User: The target is a DUF1579 domain-containing protein from a Pseudomonadota bacterium.

Target sequence: MGLSATCWATSNLPNTFSGLAGRWSGHGIVKPGSGPAESFKCVVTYIPQGSPTRLQQNLRCSSANYKLDARTHLELRGDRVVGRWQDNIYTGLNGTVSGVVKDGGFDVVLTGQFFQARMIIAGSRCEQLVKVTPARADYIREVSASLKKC

Starting minibinder: MSIFALFFLANVKKLSAKELKGLSDESGKKLLKKLQEEIKKKKKGKIRMKLKLKDGKTKTFDIPYDEDKKKN

Co-folded model of the target and the binder:
Amino acid sequence: MGLSATCWATSNLPNTFSGLAGRWSGHGIVKPGSGPAESFKCVVTYIPQGSPTRLQQNLRCSSANYKLDARTHLELRGDRVVGRWQDNIYTGLNGTVSGVVKDGGFDVVLTGQFFQARMIIAGSRCEQLVKVTPARADYIREVSASLKKC
Amino acid sequence: MSIFALFFLANVKKLSAKELKGLSDESGKKLLKKLQEEIKKKKKGKIRMKLKLKDGKTKTFDIPYDEDKKKN
């Protein structure tokens, strides 16, 4: 294992938003607070918003009993991610996003009027993992998905 | 049922996950709309509603709410 001087170019600039752009699809799981887990079918699309630091995320997943359908506008400020989310199913539900970039994704808190949830996006050029965990797990303990772009 | 709506409703102690899962889509939206309207008026209170379940039955729910609640 030699130290190669040529490999650190991947960290010159957070490429999270440019690497995320496009349509990701795959499958996942919604774990309710009680009862059986359900398969989730997901499509996540990231749309550049006229700047390398601005991105719209369209997150759509469904199962027999649950749906996730939200639009999120994100802005990269250095190592920070800020933004706003909007539920497309019930438009009265919306809120803010705040967190940090991480290699291949971001680790953020989604805040609504009555709740918080942590969203972790992690991955590589062609693969992405999504995990969403609410602060209060009464009805939903976790949502996760494995997605591919290529 | 919207995942974000379920995150929101986790502050409502008197509905079980089974009862929420059993609500028709129409009743779920009606519940959310009513809760949001009432919370704008008061931070804490109680709502009484008749809601239709997926099996066609109608039940009356007494739903306390407290926007400032920090506990499960």

Advisor: All structures and outcomes here are model predictions, so experiments might show something different.

User: The first round is Lys71Asn. This binder loop lysine hydrogen-bonds through its backbone to the target's Arg136. What happens?

Advisor: The design ranks about level with the start, which remains the parent. Asn71 only grazes Arg136, so that hydrogen bond seems to contribute little.

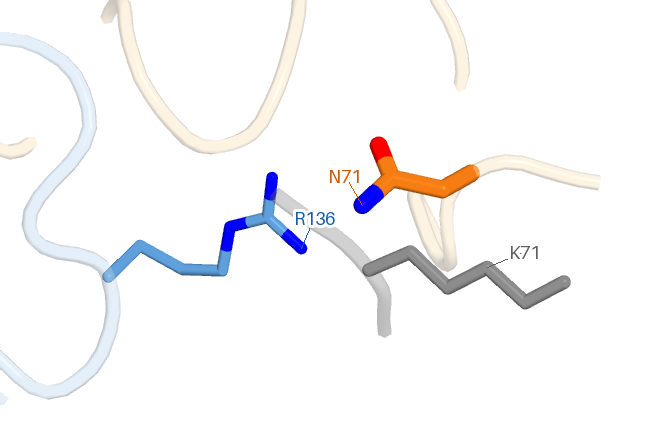
Lys71Asn near the target's Arg136, with the old binder laid onto the new pose, the old side chain gray, the new one orange and target residues blue. Each close-up shows one of several predicted models, with close polar atoms joined by dashes; some don't hold up in repeat predictions, and the text doesn't count them.

User: What about Glu67Val? The binder's loop glutamate hydrogen-bonds to the target's Gln113 and lies against its Phe114.

Advisor: Predicted affinity increases, and this becomes the parent. Val67 gives up the hydrogen bond but keeps the Phe114 contact. An aromatic ring probably suits a nonpolar neighbor better than a carboxylate, which is costly to shield from water.

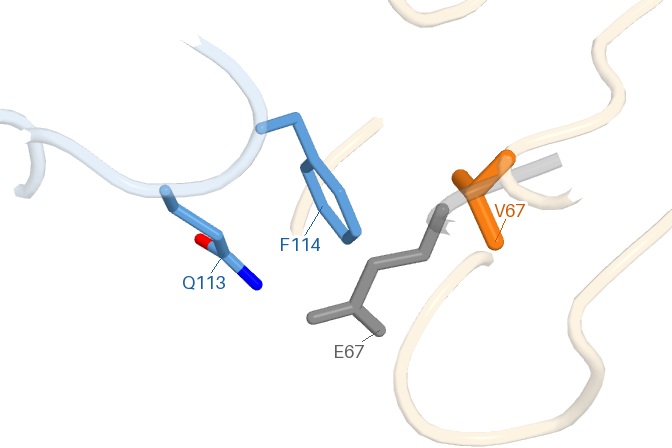
Glu67Val beside the target's Gln113 and Phe114.

User: Next is Ala17Ser in the binder's second helix, where alanine just brushes the target's Ser34 and Tyr139.

Advisor: The ranking holds steady, and the parent stays. Serine brushes the same residues plus the target's Asp138, with no new hydrogen bond to show for its hydroxyl.

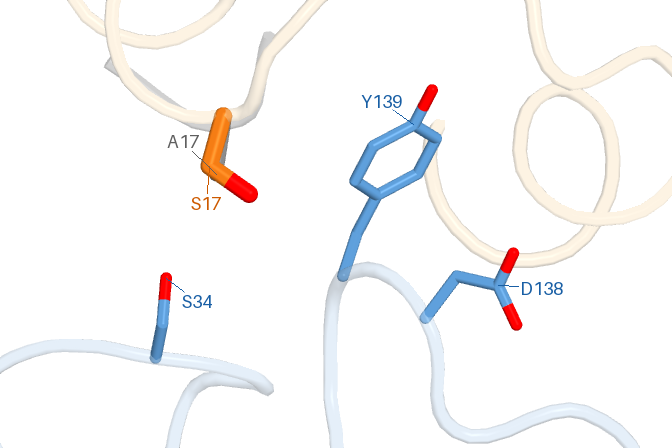
Ala17Ser with the target's Ser34, Asp138 and Tyr139.

User: And Ala5Ser, in the first helix? Alanine rests on the target's Tyr90.

Advisor: Predicted affinity is essentially unchanged, so alanine stays. Ser5 only skims the target's Asp87, Tyr90 and Leu93, while the binder's Gln36 gains a hydrogen bond to the target's Gln113. These shifts may offset each other.

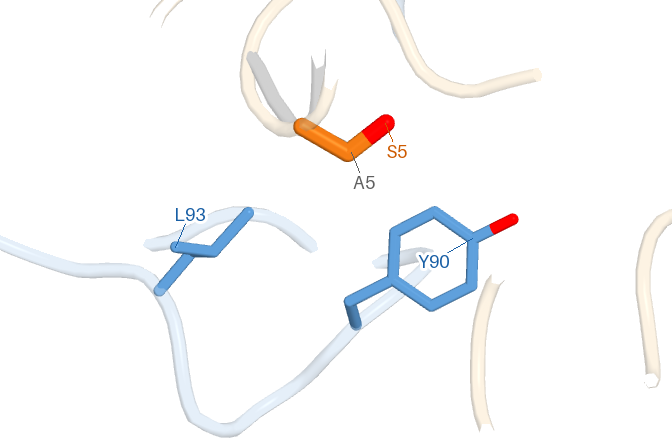
Ala5Ser near the target's Tyr90 and Leu93.

User: Leu15Ala changes a binder loop residue whose backbone hydrogen-bonds to the target's Tyr139. How does it fare?

Advisor: It ranks alongside the parent and is not adopted. The bond survives, as it needs no particular side chain. The binder's Lys21 loses contact with the target's Asn65 at no evident cost.

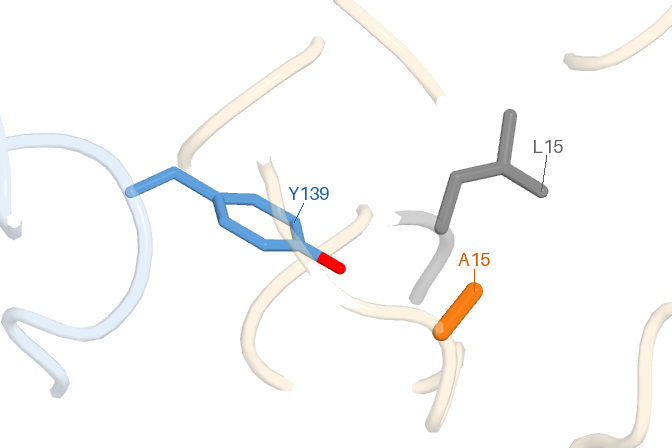
Leu15Ala beside the target's Tyr139.

User: What does Met1Glu do? The binder's first residue forms backbone hydrogen bonds with the backbone of the target's Asn65 and Lys67.

Advisor: It is predicted to destabilize the complex, so methionine stays. Glu1 keeps those bonds. Lys21 again leaves the target's Asn65, but that was harmless with Leu15Ala, so the contacts don't explain the drop.

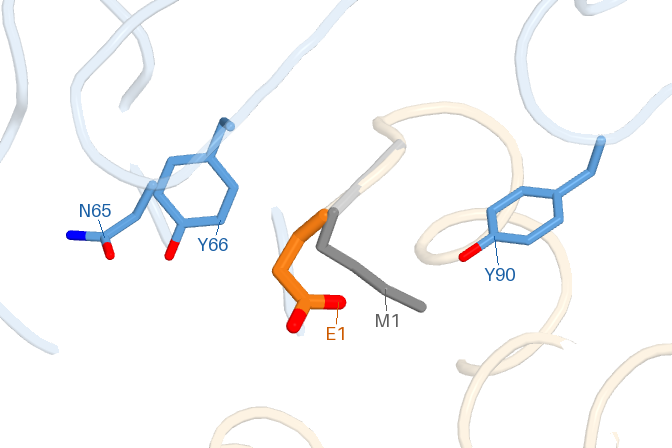
Met1Glu with the target's Asn65, Tyr66 and Tyr90.

User: Now Lys14Trp. This binder loop lysine forms a salt bridge with the target's Asp138.

Advisor: The variant ranks lower and is dropped. Tryptophan makes only glancing contact with the target's Tyr139, so it apparently sacrifices a charge pair without finding a place to bury its ring.

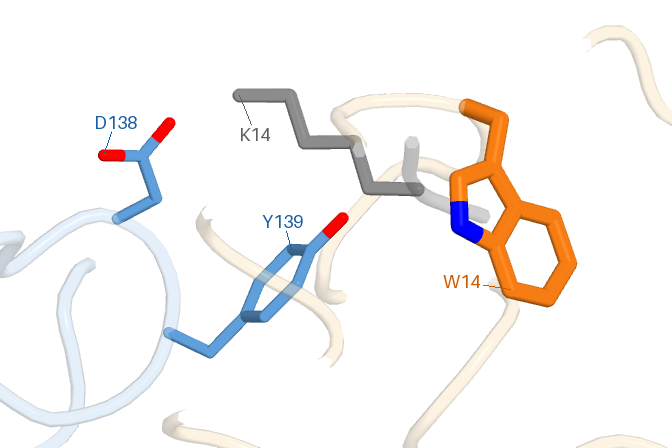
Lys14Trp near the target's Asp138 and Tyr139.

User: How about Ile3Arg, in the first helix? Isoleucine nestles among the target's Phe40, Tyr66, Leu68, Ile140 and Val143, and its backbone bonds to that of the target's Lys67.

Advisor: Predicted affinity decreases sharply, and the parent stands. The variant has no reliable modelled placement, so its contacts are unknown. A long, charged side chain is probably incompatible with this hydrophobic pocket.

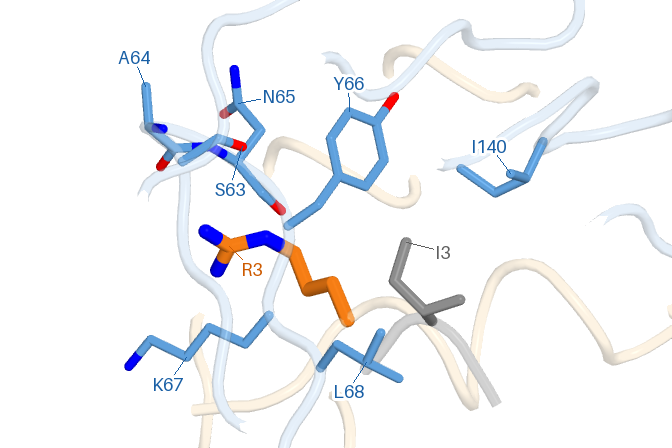
Ile3Arg laid onto the parent's pose, with target residues including Tyr66, Lys67, Leu68 and Ile140.

User: Asn11Val is at the end of that helix. Asparagine hydrogen-bonds to the backbone of the target's Phe114 and touches its Phe114, Phe115 and Arg136.

Advisor: This is predicted to stabilize the complex and becomes the parent, alongside Val67. Valine touches the same residues without the hydrogen bond. Elsewhere, the binder's Gln36 bonds to the target's Gln113, and its Phe8 loses contact with Phe114. As at position 67, nonpolar packing seems worth more here than a polar bond.

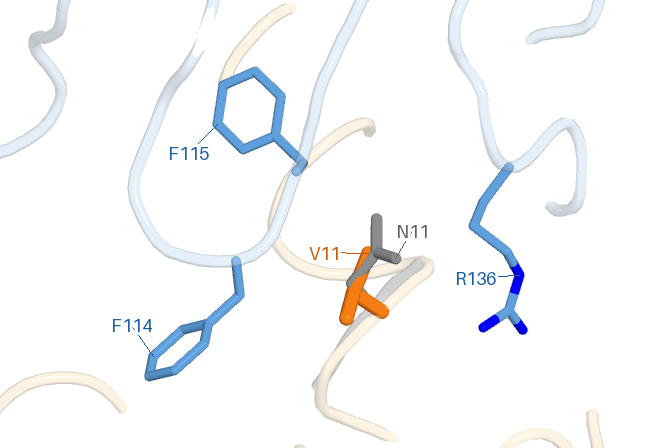
Asn11Val against the target's Phe114, Phe115 and Arg136.

User: What follows from Phe7Leu? This first-helix ring contacts the target's Phe115, Ala117, Val132, Pro134 and Ile140.

Advisor: It ranks lower, so phenylalanine stays. Leucine no longer reaches Ala117 or Val132. Although the binder's Phe8 regains the target's Phe114, its Ile3, Phe4 and Val11 lose the target's Val143, Leu110 and Arg136, respectively. Underfilling this pocket may unsettle the whole helix.

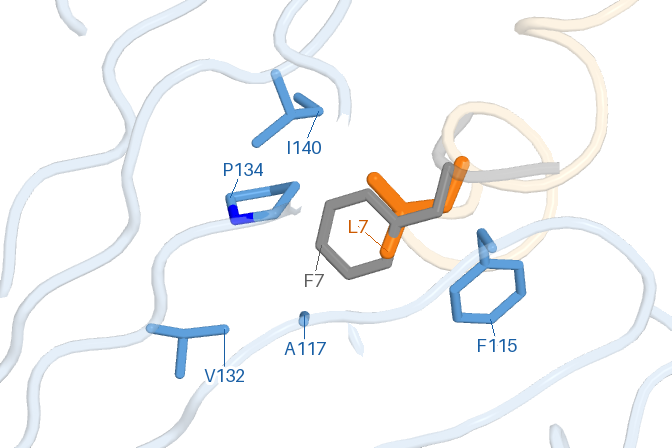
Phe7Leu among the target's Phe115, Ala117, Val132, Pro134 and Ile140.

User: And Leu20Ser, in the second helix, where leucine leans on the target's Tyr139?

Advisor: Predicted affinity decreases, and the mutation is discarded. Serine still meets Tyr139, but the binder's Val11 and Leu32 lose the target's Arg136 and Leu93, respectively. A small polar residue likely covers the ring poorly and may loosen the binder's own packing.

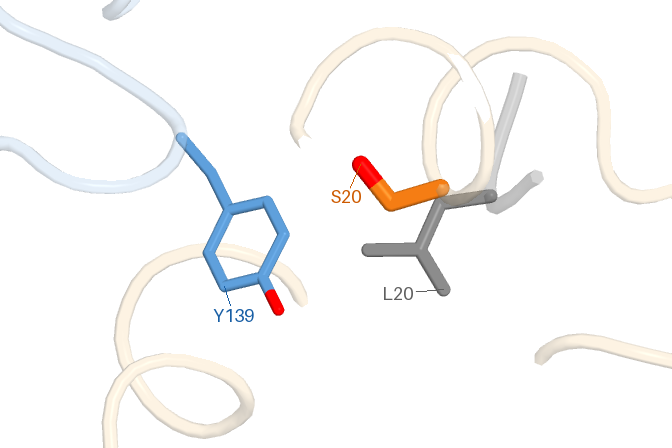
Leu20Ser beside the target's Tyr139.

User: Ala17Leu returns to position 17. In the current parent, alanine sits against the target's Tyr139.

Advisor: It ranks much higher and is the new parent, retaining Val11 and Val67. Leu17 contacts Tyr139, and the binder's Val12 now does too. The binder's Lys69 gains a backbone hydrogen bond to the target's Arg136 and a salt bridge with its Asp138, while Val11 loses Arg136. Since serine made no difference, added hydrophobic bulk around the tyrosine is the likely cause.

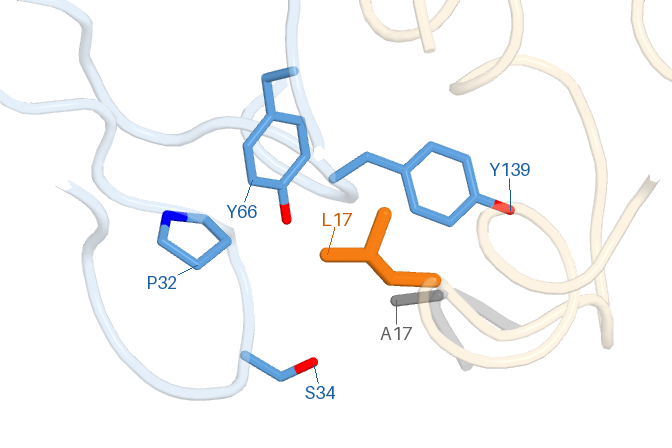
Ala17Leu with the target's Pro32, Ser34, Tyr66 and Tyr139.

User: What about Ile39Met? This third-helix residue touches the target's Phe114.

Advisor: Predicted affinity hardly moves, and isoleucine stays. Methionine keeps the contact, suggesting that either hydrophobic shape serves.

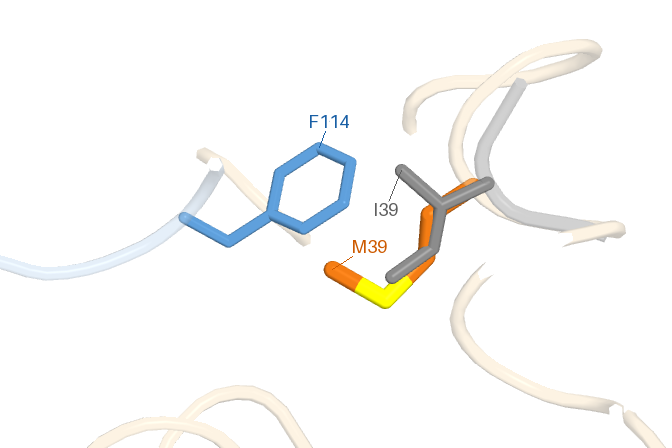
Ile39Met against the target's Phe114.

User: Then Ala10Ser, in the first helix, next to the target's Arg136 and Asp138?

Advisor: The ranking is comparable, so the parent is kept. Serine preserves both contacts, and these polar neighbors seem to tolerate a hydroxyl without rewarding it.

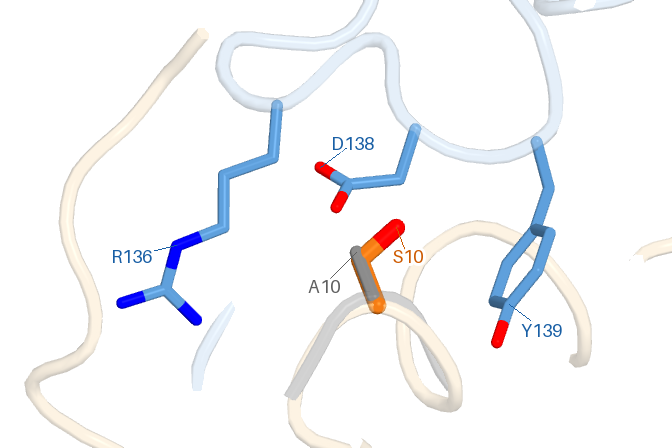
Ala10Ser near the target's Arg136, Asp138 and Tyr139.

User: Gly28Ala adds a methyl group in the third helix, where glycine is only faintly in contact with the target's Tyr90.

Advisor: No real change in stability is predicted, and glycine remains. Alanine has no consistent contact with the target, which suggests a peripheral position.

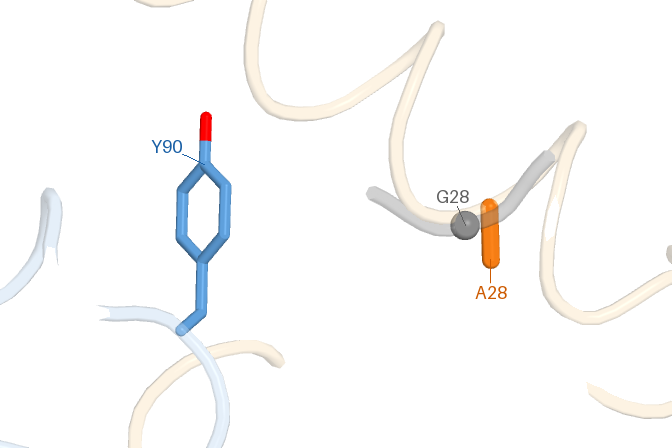
Gly28Ala near the target's Tyr90.

User: How does Leu9Ile do? This first-helix leucine lies against the target's Tyr139.

Advisor: It is predicted to destabilize the complex and is rejected. Ile9 still touches Tyr139, as the binder's Ala10 now does. However, the binder's Lys69 loses its salt bridge with the target's Asp138, its Lys21 leaves the target's Tyr66, and its Lys13 approaches the target's like-charged Arg136. Branching closer to the backbone may shift the helix into a poorer charge arrangement.

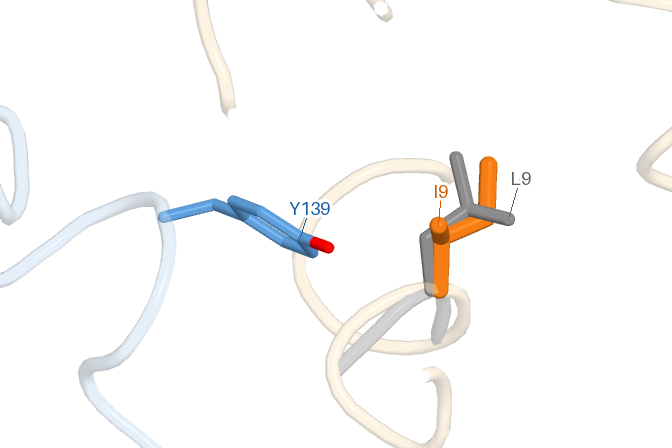
Leu9Ile beside the target's Tyr139.

User: Next, Phe4Leu in the same helix. The ring contacts the target's Leu68, Ala70, Trp85, Asp87, Leu110 and Phe115.

Advisor: It ranks roughly even with the parent, which stays. Leucine retains only Leu68, Trp85 and Asp87. The contacts don't explain why shrinking is tolerated here but not at position 7.

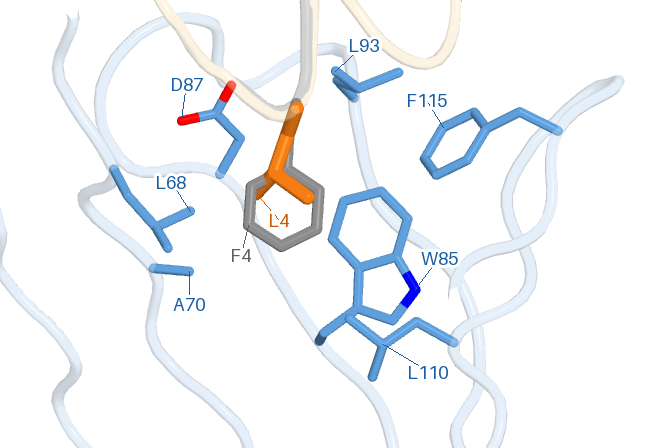
Phe4Leu among target residues including Leu68, Trp85, Asp87, Leu110 and Phe115.

User: And Phe8Arg, one helical turn along, where the ring meets the target's Leu93, Phe114 and Phe115?

Advisor: Predicted affinity decreases, so Phe8 is retained. Arginine reaches Leu93 and Phe115 but not Phe114. The binder's Phe4 also loses the target's Asp87, and its Gln36 loses a hydrogen bond to the backbone of the target's Gly92. Charge probably sits badly on this nonpolar patch.

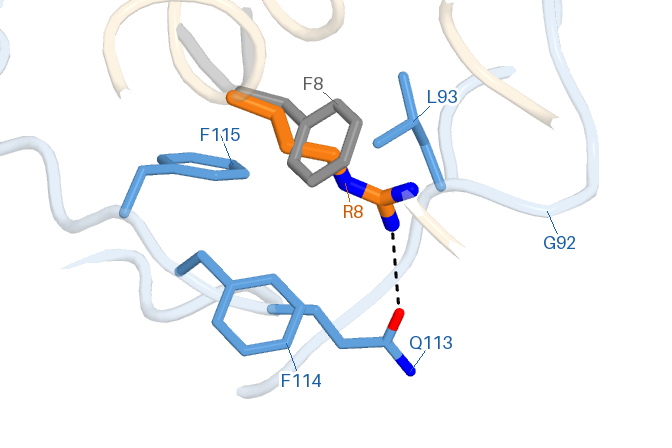
Phe8Arg with the target's Gly92, Leu93, Gln113, Phe114 and Phe115.

User: What about Ser2Gly? Just before the first helix, serine hydrogen-bonds to the target's Asp87 and touches its Ile89 and Tyr90.

Advisor: The ranking is much the same, and serine stays. Glycine merely skims the target's Lys67 and Ile89, and the binder's Lys21 leaves the target's Tyr66. The serine's hydrogen bond appears dispensable, perhaps because water can replace it.

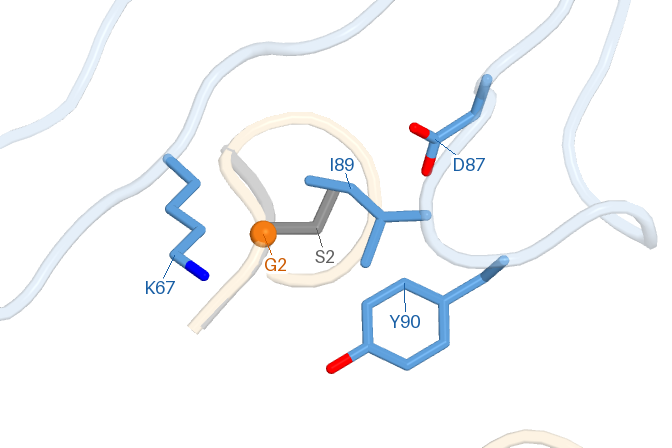
Ser2Gly near the target's Lys67, Asp87, Ile89 and Tyr90.

User: Which design is best overall?

Advisor: The one carrying Glu67Val, Asn11Val and Ala17Leu. It ranks far higher than the start, and its interface is predicted with confidence.

Final sequence: MSIFALFFLAVVKKLSLKELKGLSDESGKKLLKKLQEEIKKKKKGKIRMKLKLKDGKTKTFDIPYDVDKKKN

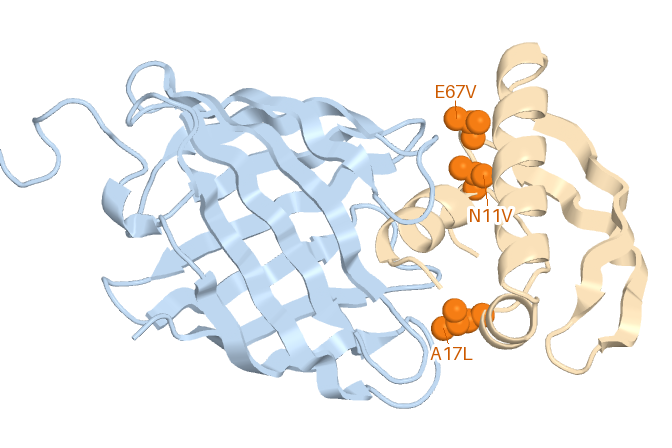
The final complex, with the target pale blue, the binder pale orange and side chains that differ from the start as orange spheres.

User: So what does this target want from a binder?

Advisor: The predictions favor a hydrophobic first helix. The binder's Ile3 fills the pocket around the target's Phe40 and Leu68, its Phe7 reaches the target's Ala117 and Val132, and its Phe8 covers the target's Leu93, Phe114 and Phe115. Position 4 accepts phenylalanine or leucine.

They also favor nonpolar cover for the target's exposed rings: valine at binder positions 11 and 67 by Phe114, and leucine at 9, 17 and 20 around Tyr139. Lysine at 14 or 69 can pair with the target's Asp138. Binder positions 2, 5, 10, 15, 28, 39 and 71 tolerate the substitutions tried.

The changes they disfavor in the binder are arginine at 3 or 8, glutamate at 1, leucine at 7, isoleucine at 9, tryptophan at 14 and serine at 20.